# Mutating an antibody Fv against a beta-lactamase

The target is a beta-lactamase from an unclassified Sulfurovum.

Target sequence: MATLQEAIDAFNNNELELSFKLFHELKSTNDADVLFYIGLHYKEGYGTAVDMDNALYYWKKANNKGSLDAKYRLLEITQTTSQCCKN

Starting Fv, with each chain numbered sequentially: VH: EVQLQQSGAELVKPGASVKLSCTASGFSSGGSSMHWVKQRPEQGLEWIGRIDLQFRITKYDPKFQGKATITADTSSNTAYLQLSSLTSEDTAVYYCARGFWLDYWGQGTTLTVSS VL: DIVLTQSQKFMSTSVGDRVSVTCKASQNVKKYLAWYQQKPGQSPKALIYSASNRHSGVPDRFTGSGSGTDFTLTISNVQSEDLAEYFCQQAYGAPSTFGGGTKLEIK

Structure prediction before any mutation:
Amino acid sequence: MATLQEAIDAFNNNELELSFKLFHELKSTNDADVLFYIGLHYKEGYGTAVDMDNALYYWKKANNKGSLDAKYRLLEITQTTSQCCKN
Amino acid sequence: EVQLQQSGAELVKPGASVKLSCTASGFSSGGSSMHWVKQRPEQGLEWIGRIDLQFRITKYDPKFQGKATITADTSSNTAYLQLSSLTSEDTAVYYCARGFWLDYWGQGTTLTVSS
Amino acid sequence: DIVLTQSQKFMSTSVGDRVSVTCKASQNVKKYLAWYQQKPGQSPKALIYSASNRHSGVPDRFTGSGSGTDFTLTISNVQSEDLAEYFCQQAYGAPSTFGGGTKLEIK
Repeated sequence: MATLQEAIDAFNNNELELSFKLFHELKSTNDADVLFYIGLHYKEGYGTAVDMDNALYYWKKANNKGSLDAKYRLLEITQTTSQCCKN
Repeated sequence: EVQLQQSGAELVKPGASVKLSCTASGFSSGGSSMHWVKQRPEQGLEWIGRIDLQFRITKYDPKFQGKATITADTSSNTAYLQLSSLTSEDTAVYYCARGFWLDYWGQGTTLTVSS
Repeated sequence: DIVLTQSQKFMSTSVGDRVSVTCKASQNVKKYLAWYQQKPGQSPKALIYSASNRHSGVPDRFTGSGSGTDFTLTISNVQSEDLAEYFCQQAYGAPSTFGGGTKLEIK
């Protein structure tokens, strides 16, 4: 089975179809980082078609599991940069 | 305060390359994107592409593939737009803009390509 | 590409009037639609995000509405400083695209 590091390595190596597959294999772990990366793949179209509904769905789940990355991405989309990313 | 400060106007010859810059201040580091937008009077606004500042991964409009290269230097909070093989069609004002909703815009950089 | 059509390139109005700028998308963009104001000689300024939400500092007289394919920016009680070009932009698909713009003239 894929490890989280293997999925991240595929992502960092721009092997985006593999990355998407590996993160989805890890989905059942409910790991906050796994859920964040799945949302990122859907939002950006990495290894899949762009799908904003799934992006928000997975980022909401990631945020509920403590992902700060997901929290800030959701704030940027739902409220603007001034809410998420201003000093 | 939040500010995007762009580099100064450029006058260049066809066939050359140019690298435009956009420096951000008043932003926390984090999951935001920097976008580049081209404006010509008759053509309106054209989205060129963006760079995810967290991962430095780029996305381009296919029309600008091979023409534009977007990079970033997080240590200086600066994003760059490099345009290659310049033609008169590249004469435009280029804006940087930040955020998913393009919340903040730089002042624009005028590029003139003239033989 | 998702095409955004602003059917009126020019509009003329008077101070105190109500004017509506329209934007039609070639595909369903849900609520991923924004509006920008560009005054002469200035960079664009964000007005509306997510179809109907005003950015901070934008006067209440600017109202966004619509979803899916048909969107409207309404300016109530038009002021002389509203002389600008107005653009819609979709953030649903890749690449992101802009409408052709509507230039508002104040008589």

Every structure and binding outcome here comes from computation, not measurement.

## Variant 1: heavy Ser28Gly/Lys59Arg

Heavy Ser28Gly/Lys59Arg brings essentially no change in predicted binding, so the starting design remains the running best. Heavy Ser28 hydrogen-bonds to target Cys85 and Asn87, whereas glycine keeps no lasting contact. At heavy position 59, arginine makes the same hydrogen bond to the backbone of target Glu44 as lysine does. The tie suggests that the serine's bonds contribute little.

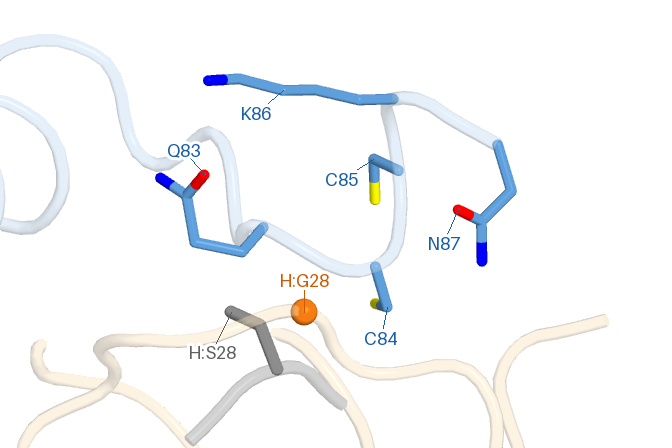
Heavy Ser28Gly near target Cys85 and Asn87, with the old side chain in gray, the new residue in orange and target residues in blue. Throughout, dashed lines are the polar contacts of just the one model drawn; the text goes by what most predictions agree on, which may be fewer bonds.

## Variant 2: heavy Gly99Ser

Against the running best, heavy Gly99Ser ties on predicted affinity and is set aside. This CDR-H3 glycine only grazes target Glu76 and Thr81. Serine rests against target Glu76, while elsewhere heavy Ser28 loses a hydrogen bond to the backbone of target Cys85. There seems to be room for a small side chain, but no net benefit.

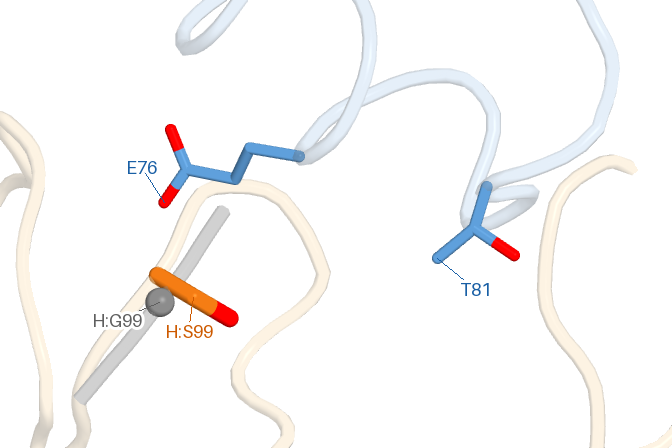
Heavy Gly99Ser beside target Glu76 and Thr81.

## Variant 3: heavy Gly26Thr/light Tyr32Ser

According to the prediction, heavy Gly26Thr/light Tyr32Ser binds far worse than the running best and is dropped. Heavy Gly26 in CDR-H1 shares a backbone hydrogen bond with target Asn87, and light Tyr32 in CDR-L1 lies against target Met52. The variant cannot be placed reliably on the target, so its contacts are unknown. Serine may be too small to cover the methionine, or threonine may strain a backbone shape that glycine allows.

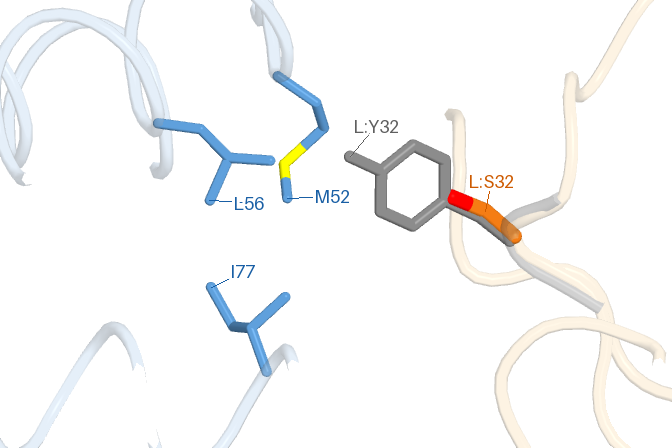
Light Tyr32Ser, overlaid on the earlier pose, with target Met52, Leu56 and Ile77.

## Variant 4: heavy Ser28Ala

The binder receives heavy Ser28Ala, and predicted binding stays about the same, leaving the running best in place. The hydrogen bonds to target Cys85 and Asn87 give way to a faint touch on that cysteine. With no second mutation to obscure the result, this supports the inference that these CDR-H1 bonds are dispensable.

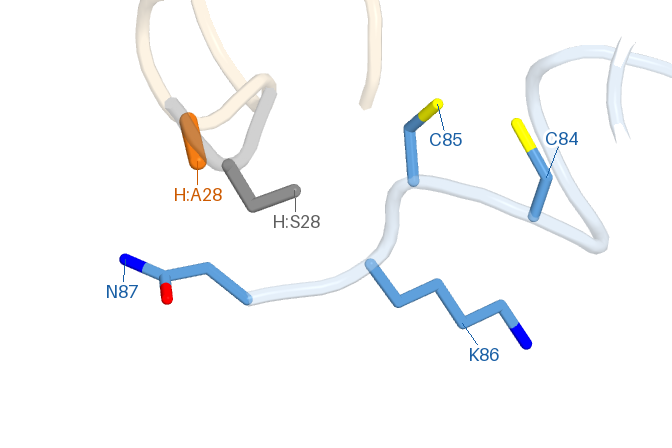
Heavy Ser28Ala alongside target Cys84, Cys85, Lys86 and Asn87.

## Variant 5: heavy Asp52Asn/light Tyr92Asp

Within the binding loops, heavy Asp52Asn/light Tyr92Asp strongly disfavors predicted binding and is not kept. Heavy Asp52 in CDR-H2 forms a salt bridge with target Arg73, while light Tyr92 in CDR-L3 just brushes target Val50. No dependable complex emerges for the variant. Asparagine removes the charge behind the salt bridge, and aspartate puts a charge near a nonpolar residue, so either could be responsible.

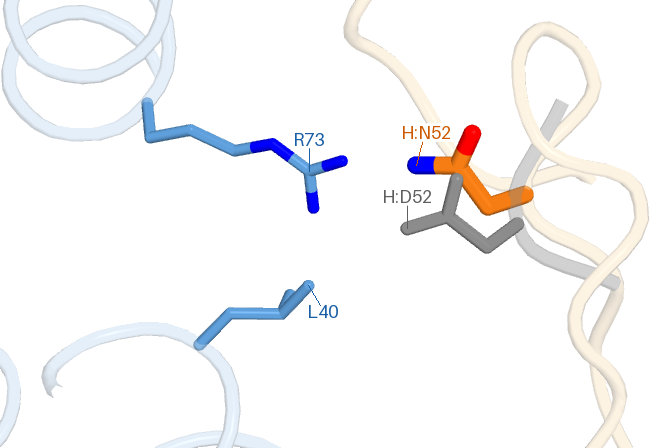
Heavy Asp52Asn, superimposed on the earlier pose, with target Leu40 and Arg73.

## Variant 6: heavy Phe27Tyr/light Tyr32His

For heavy Phe27Tyr/light Tyr32His, the computed change in binding is a large decrease, and both mutations are discarded. Heavy Phe27 originally sits against target Thr81, and light Tyr32 against target Met52. The new arrangement is too uncertain to read. Both variants that replace light Tyr32 fare badly, hinting that the methionine prefers a large aromatic neighbor, but each carries a second mutation that could explain the loss.

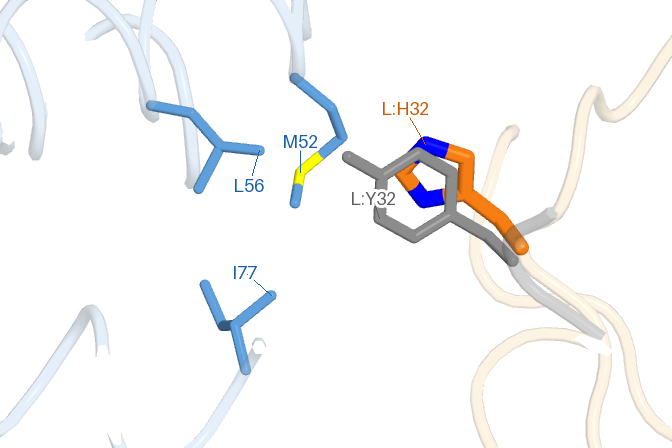
Light Tyr32His, laid onto the earlier pose, near target Met52, Leu56 and Ile77.

## Variant 7: heavy Phe100Leu

Against the running best, heavy Phe100Leu loses by a wide margin on predicted affinity, so phenylalanine stays. This CDR-H3 residue nestles among target Lys43, Met52, Glu76 and Ile77, and its backbone hydrogen-bonds to that glutamate. The leucine variant has no trustworthy placement. Since leucine is also hydrophobic, the site probably depends on the ring's size and flat shape.

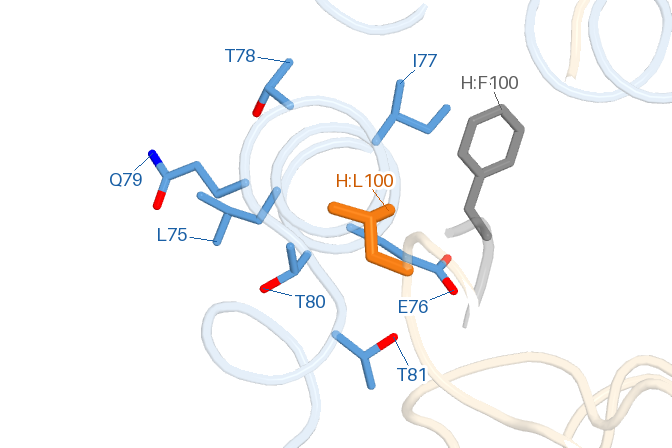
Heavy Phe100Leu, overlaid on the earlier pose, beside the target stretch from Leu75 to Thr81.

## Variant 8: heavy Asp52Ile

The prediction has heavy Asp52Ile binding far worse than the running best, and it is rejected. The aspartate lies near the like-charged target Glu44 but pairs with target Arg73. Isoleucine would remove both the repulsion and the attraction. Its contacts cannot be assigned, but the result suggests that the salt bridge matters more, or that a branched nonpolar group fits poorly among these charges.

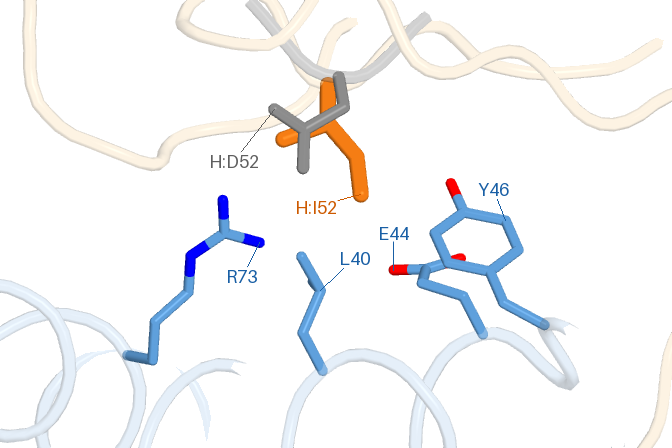
Heavy Asp52Ile, set on the earlier pose, among target Leu40, Glu44, Tyr46 and Arg73.

## Variant 9: heavy Asp52Ile/Gln54Tyr

The binder takes heavy Asp52Ile/Gln54Tyr, and the outcome is a steep decline in modelled binding, so neither is retained. Heavy Gln54 hydrogen-bonds to target Asp69 and Arg73, which means this pair replaces two partners of the same arginine. The bound geometry is again uncertain. Tyrosine does not rescue the isoleucine mutation, though its own effect remains unknown.

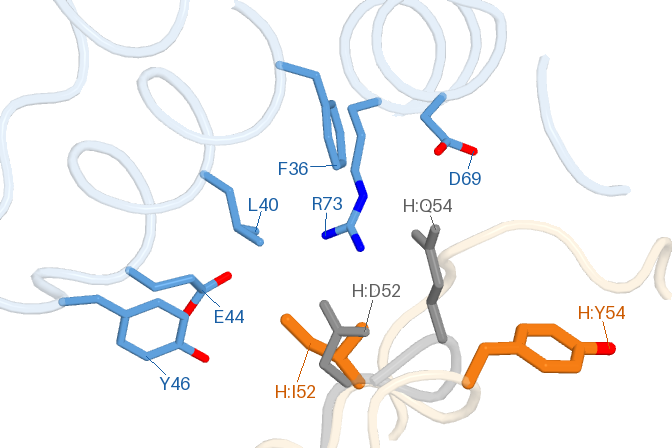
Heavy Asp52Ile/Gln54Tyr, superimposed on the earlier pose, with target Phe36, Glu44, Asp69 and Arg73.

## Variant 10: heavy Trp101Tyr

Within CDR-H3, heavy Trp101Tyr disfavors predicted binding and is left behind. Tryptophan presses against target Ile77 and hydrogen-bonds to its backbone, whereas tyrosine hardly reaches it. Elsewhere, light Tyr92 gains contact with target Met52, but heavy Ser28 and Asp103 lose hydrogen bonds to target Cys85 and Thr81, respectively. The indole probably combines a broad surface with a well-placed donor in a way that tyrosine cannot copy.

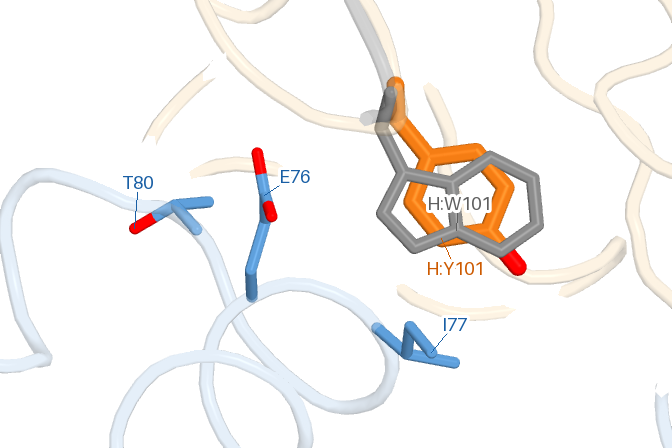
Heavy Trp101Tyr next to target Glu76, Ile77 and Thr80.

## Variant 11: heavy Ile57Arg

Heavy Ile57Arg produces a large increase in predicted binding and becomes the running best. In CDR-H2, isoleucine lies against target Phe11 and Tyr46. Arginine keeps both contacts, reaches target Leu16, and hydrogen-bonds to target Asn14 and the backbone of target Phe11. The likely explanation is that its long hydrocarbon stem preserves the packing while its guanidinium tip finds polar partners. A charged residue can thus be useful without forming a salt bridge.

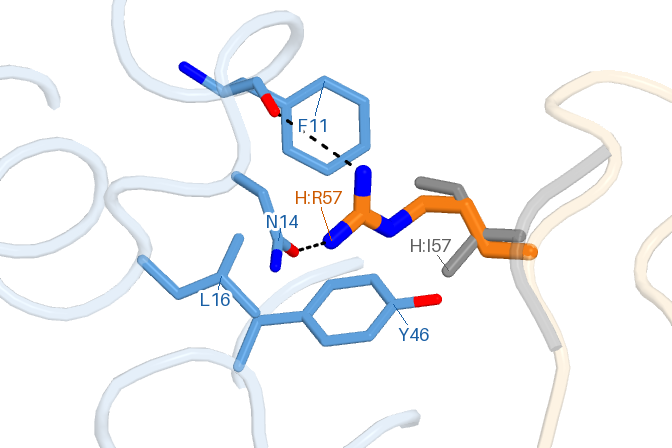
Heavy Ile57Arg with target Phe11, Asn14, Leu16 and Tyr46.

## Variant 12: heavy Asp103Glu

Against the running best, which now carries heavy Arg57, heavy Asp103Glu draws level on predicted affinity and is not adopted. The CDR-H3 aspartate touches and hydrogen-bonds to target Thr81. The longer glutamate bonds to target Gln79 instead and approaches the negative charge of target Glu76. One polar contact appears to substitute for another.

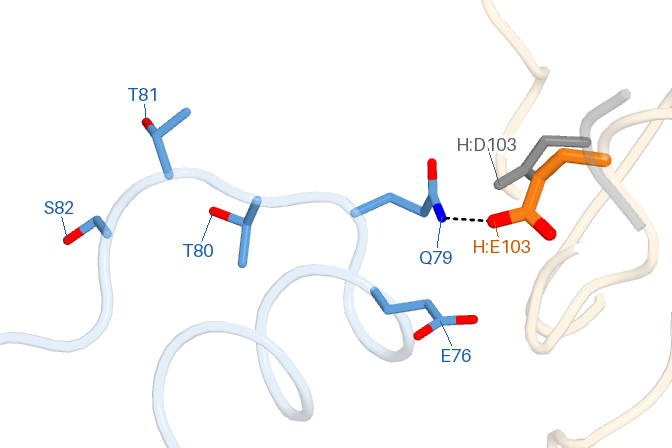
Heavy Asp103Glu near target Glu76, Gln79 and Thr81.

## Variant 13: heavy Ser28Thr/light Tyr92Ile

According to the prediction, heavy Ser28Thr/light Tyr92Ile binds better than the running best, and both mutations are carried forward with heavy Arg57. Heavy Thr28 gives up the serine's hydrogen bond to target Cys85 and finds no stable partner. Light Ile92 trades a glancing contact with target Val50 for packing against target Met52, and heavy Arg57 gains a hydrogen bond to target Tyr46. Nonpolar contact with the methionine is a plausible contributor, but neither mutation is tested alone, so the credit belongs to the pair.

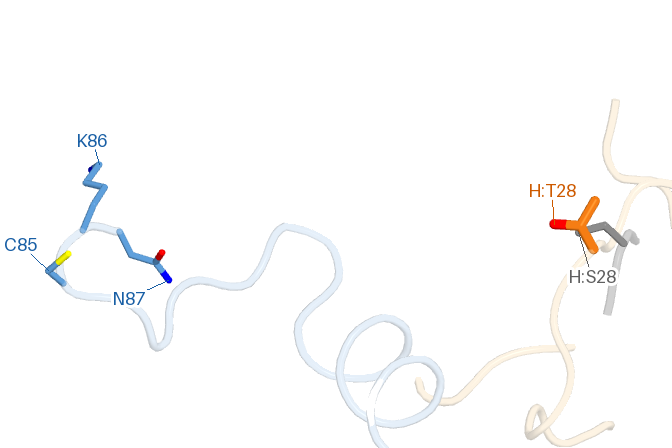
Heavy Ser28Thr beside target Cys85, Lys86 and Asn87.

## Variant 14: heavy Ser33Tyr/Asp103Glu

Heavy Ser33Tyr/Asp103Glu is introduced, and computed binding is about unchanged, so the running best stands. Heavy Ser33 in CDR-H1 only skims target Glu76, whereas tyrosine leans on target Lys43 and hydrogen-bonds to target Lys43, Glu44 and Arg73. Heavy Glu103 keeps the bond that aspartate now makes to target Gln79.

Elsewhere, heavy Lys59 gains a salt bridge with target Glu44, while heavy Gly31 and Arg57 lose hydrogen bonds to target Arg73 and Tyr46, respectively. These losses, along with the cost of stripping water from polar groups, may cancel the gains.

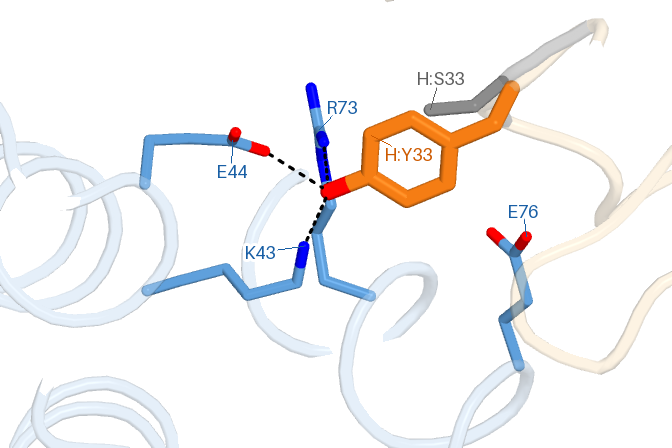
Heavy Ser33Tyr among target Lys43, Glu44, Arg73 and Glu76.

## Variant 15: heavy Phe55Gln

Within CDR-H2, heavy Phe55Gln sharply disfavors predicted binding and is dropped. Phenylalanine sits in a hydrophobic cluster formed by target Phe11, Phe36, Tyr37 and Leu40. The variant yields no reliable bound structure, but a flexible, polar amide is probably a poor substitute for a ring in these surroundings.

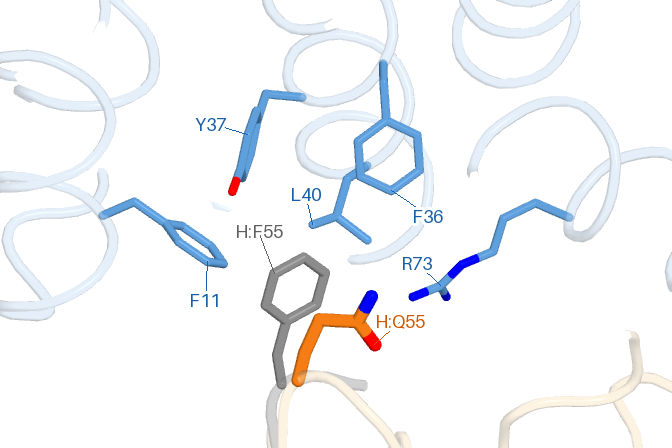
Heavy Phe55Gln, overlaid on the earlier pose, with target Phe11, Phe36, Tyr37 and Leu40.

## Variant 16: heavy Asp103Glu

On the current running best, heavy Asp103Glu gives no appreciable change in predicted binding, and aspartate stays. Both residues hydrogen-bond to target Gln79. Glutamate also packs against it, but comes close to the like-charged target Glu76. Heavy Ser32 gains contacts with target Arg73 and Glu76, while heavy Gly31 loses its bond to that arginine. As before, the length of this acidic side chain seems to matter little.

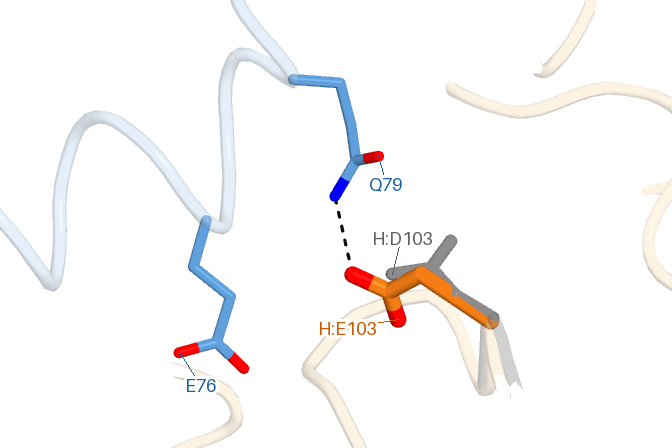
Heavy Asp103Glu with target Glu76 and Gln79.

## The final design: heavy Ser28Thr/heavy Ile57Arg/light Tyr92Ile

The overall best is variant 13, which is predicted to bind far better than the starting design and has a confidently modelled interface.

Final sequence: VH: EVQLQQSGAELVKPGASVKLSCTASGFTSGGSSMHWVKQRPEQGLEWIGRIDLQFRRTKYDPKFQGKATITADTSSNTAYLQLSSLTSEDTAVYYCARGFWLDYWGQGTTLTVSS VL: DIVLTQSQKFMSTSVGDRVSVTCKASQNVKKYLAWYQQKPGQSPKALIYSASNRHSGVPDRFTGSGSGTDFTLTISNVQSEDLAEYFCQQAIGAPSTFGGGTKLEIK

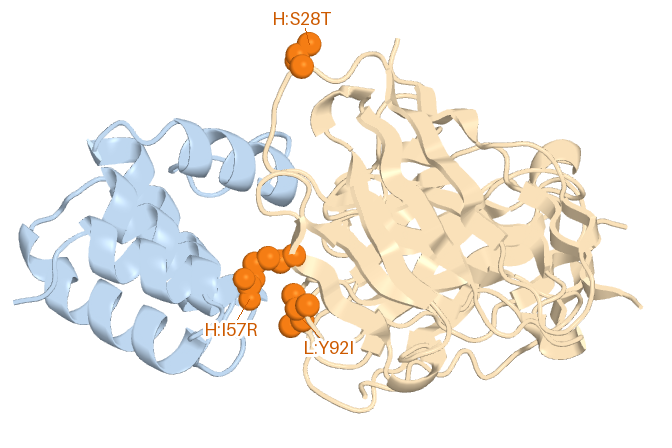
The whole final complex, with the target in pale blue, the binder in pale orange, and heavy Thr28, heavy Arg57 and light Ile92 as orange spheres.

## What this target wants from a binder

The predictions favor three aromatic anchors: heavy Phe55 against target Phe11, Phe36, Tyr37 and Leu40, heavy Phe100 among target Lys43, Met52, Glu76 and Ile77, and heavy Trp101 on target Ile77. They also favor aspartate at heavy position 52, paired with target Arg73. The clearest predicted gain comes from arginine at heavy position 57, which combines packing with hydrogen bonds around target Phe11, Asn14 and Tyr46.

Covering target Met52 with light Tyr32 and Ile92 also appears favorable, although that evidence comes only from paired mutations. Heavy positions 28, 33, 59, 99 and 103 seem to tolerate the substitutions tried, and extra hydrogen bonds there do not necessarily raise predicted affinity.

The predictions argue against shrinking the aromatic anchors, putting a polar residue into the hydrophobic cluster, or removing the charge that faces target Arg73. At the anchors, even conservative-looking mutations such as heavy Phe100Leu and heavy Trp101Tyr are expected to weaken binding.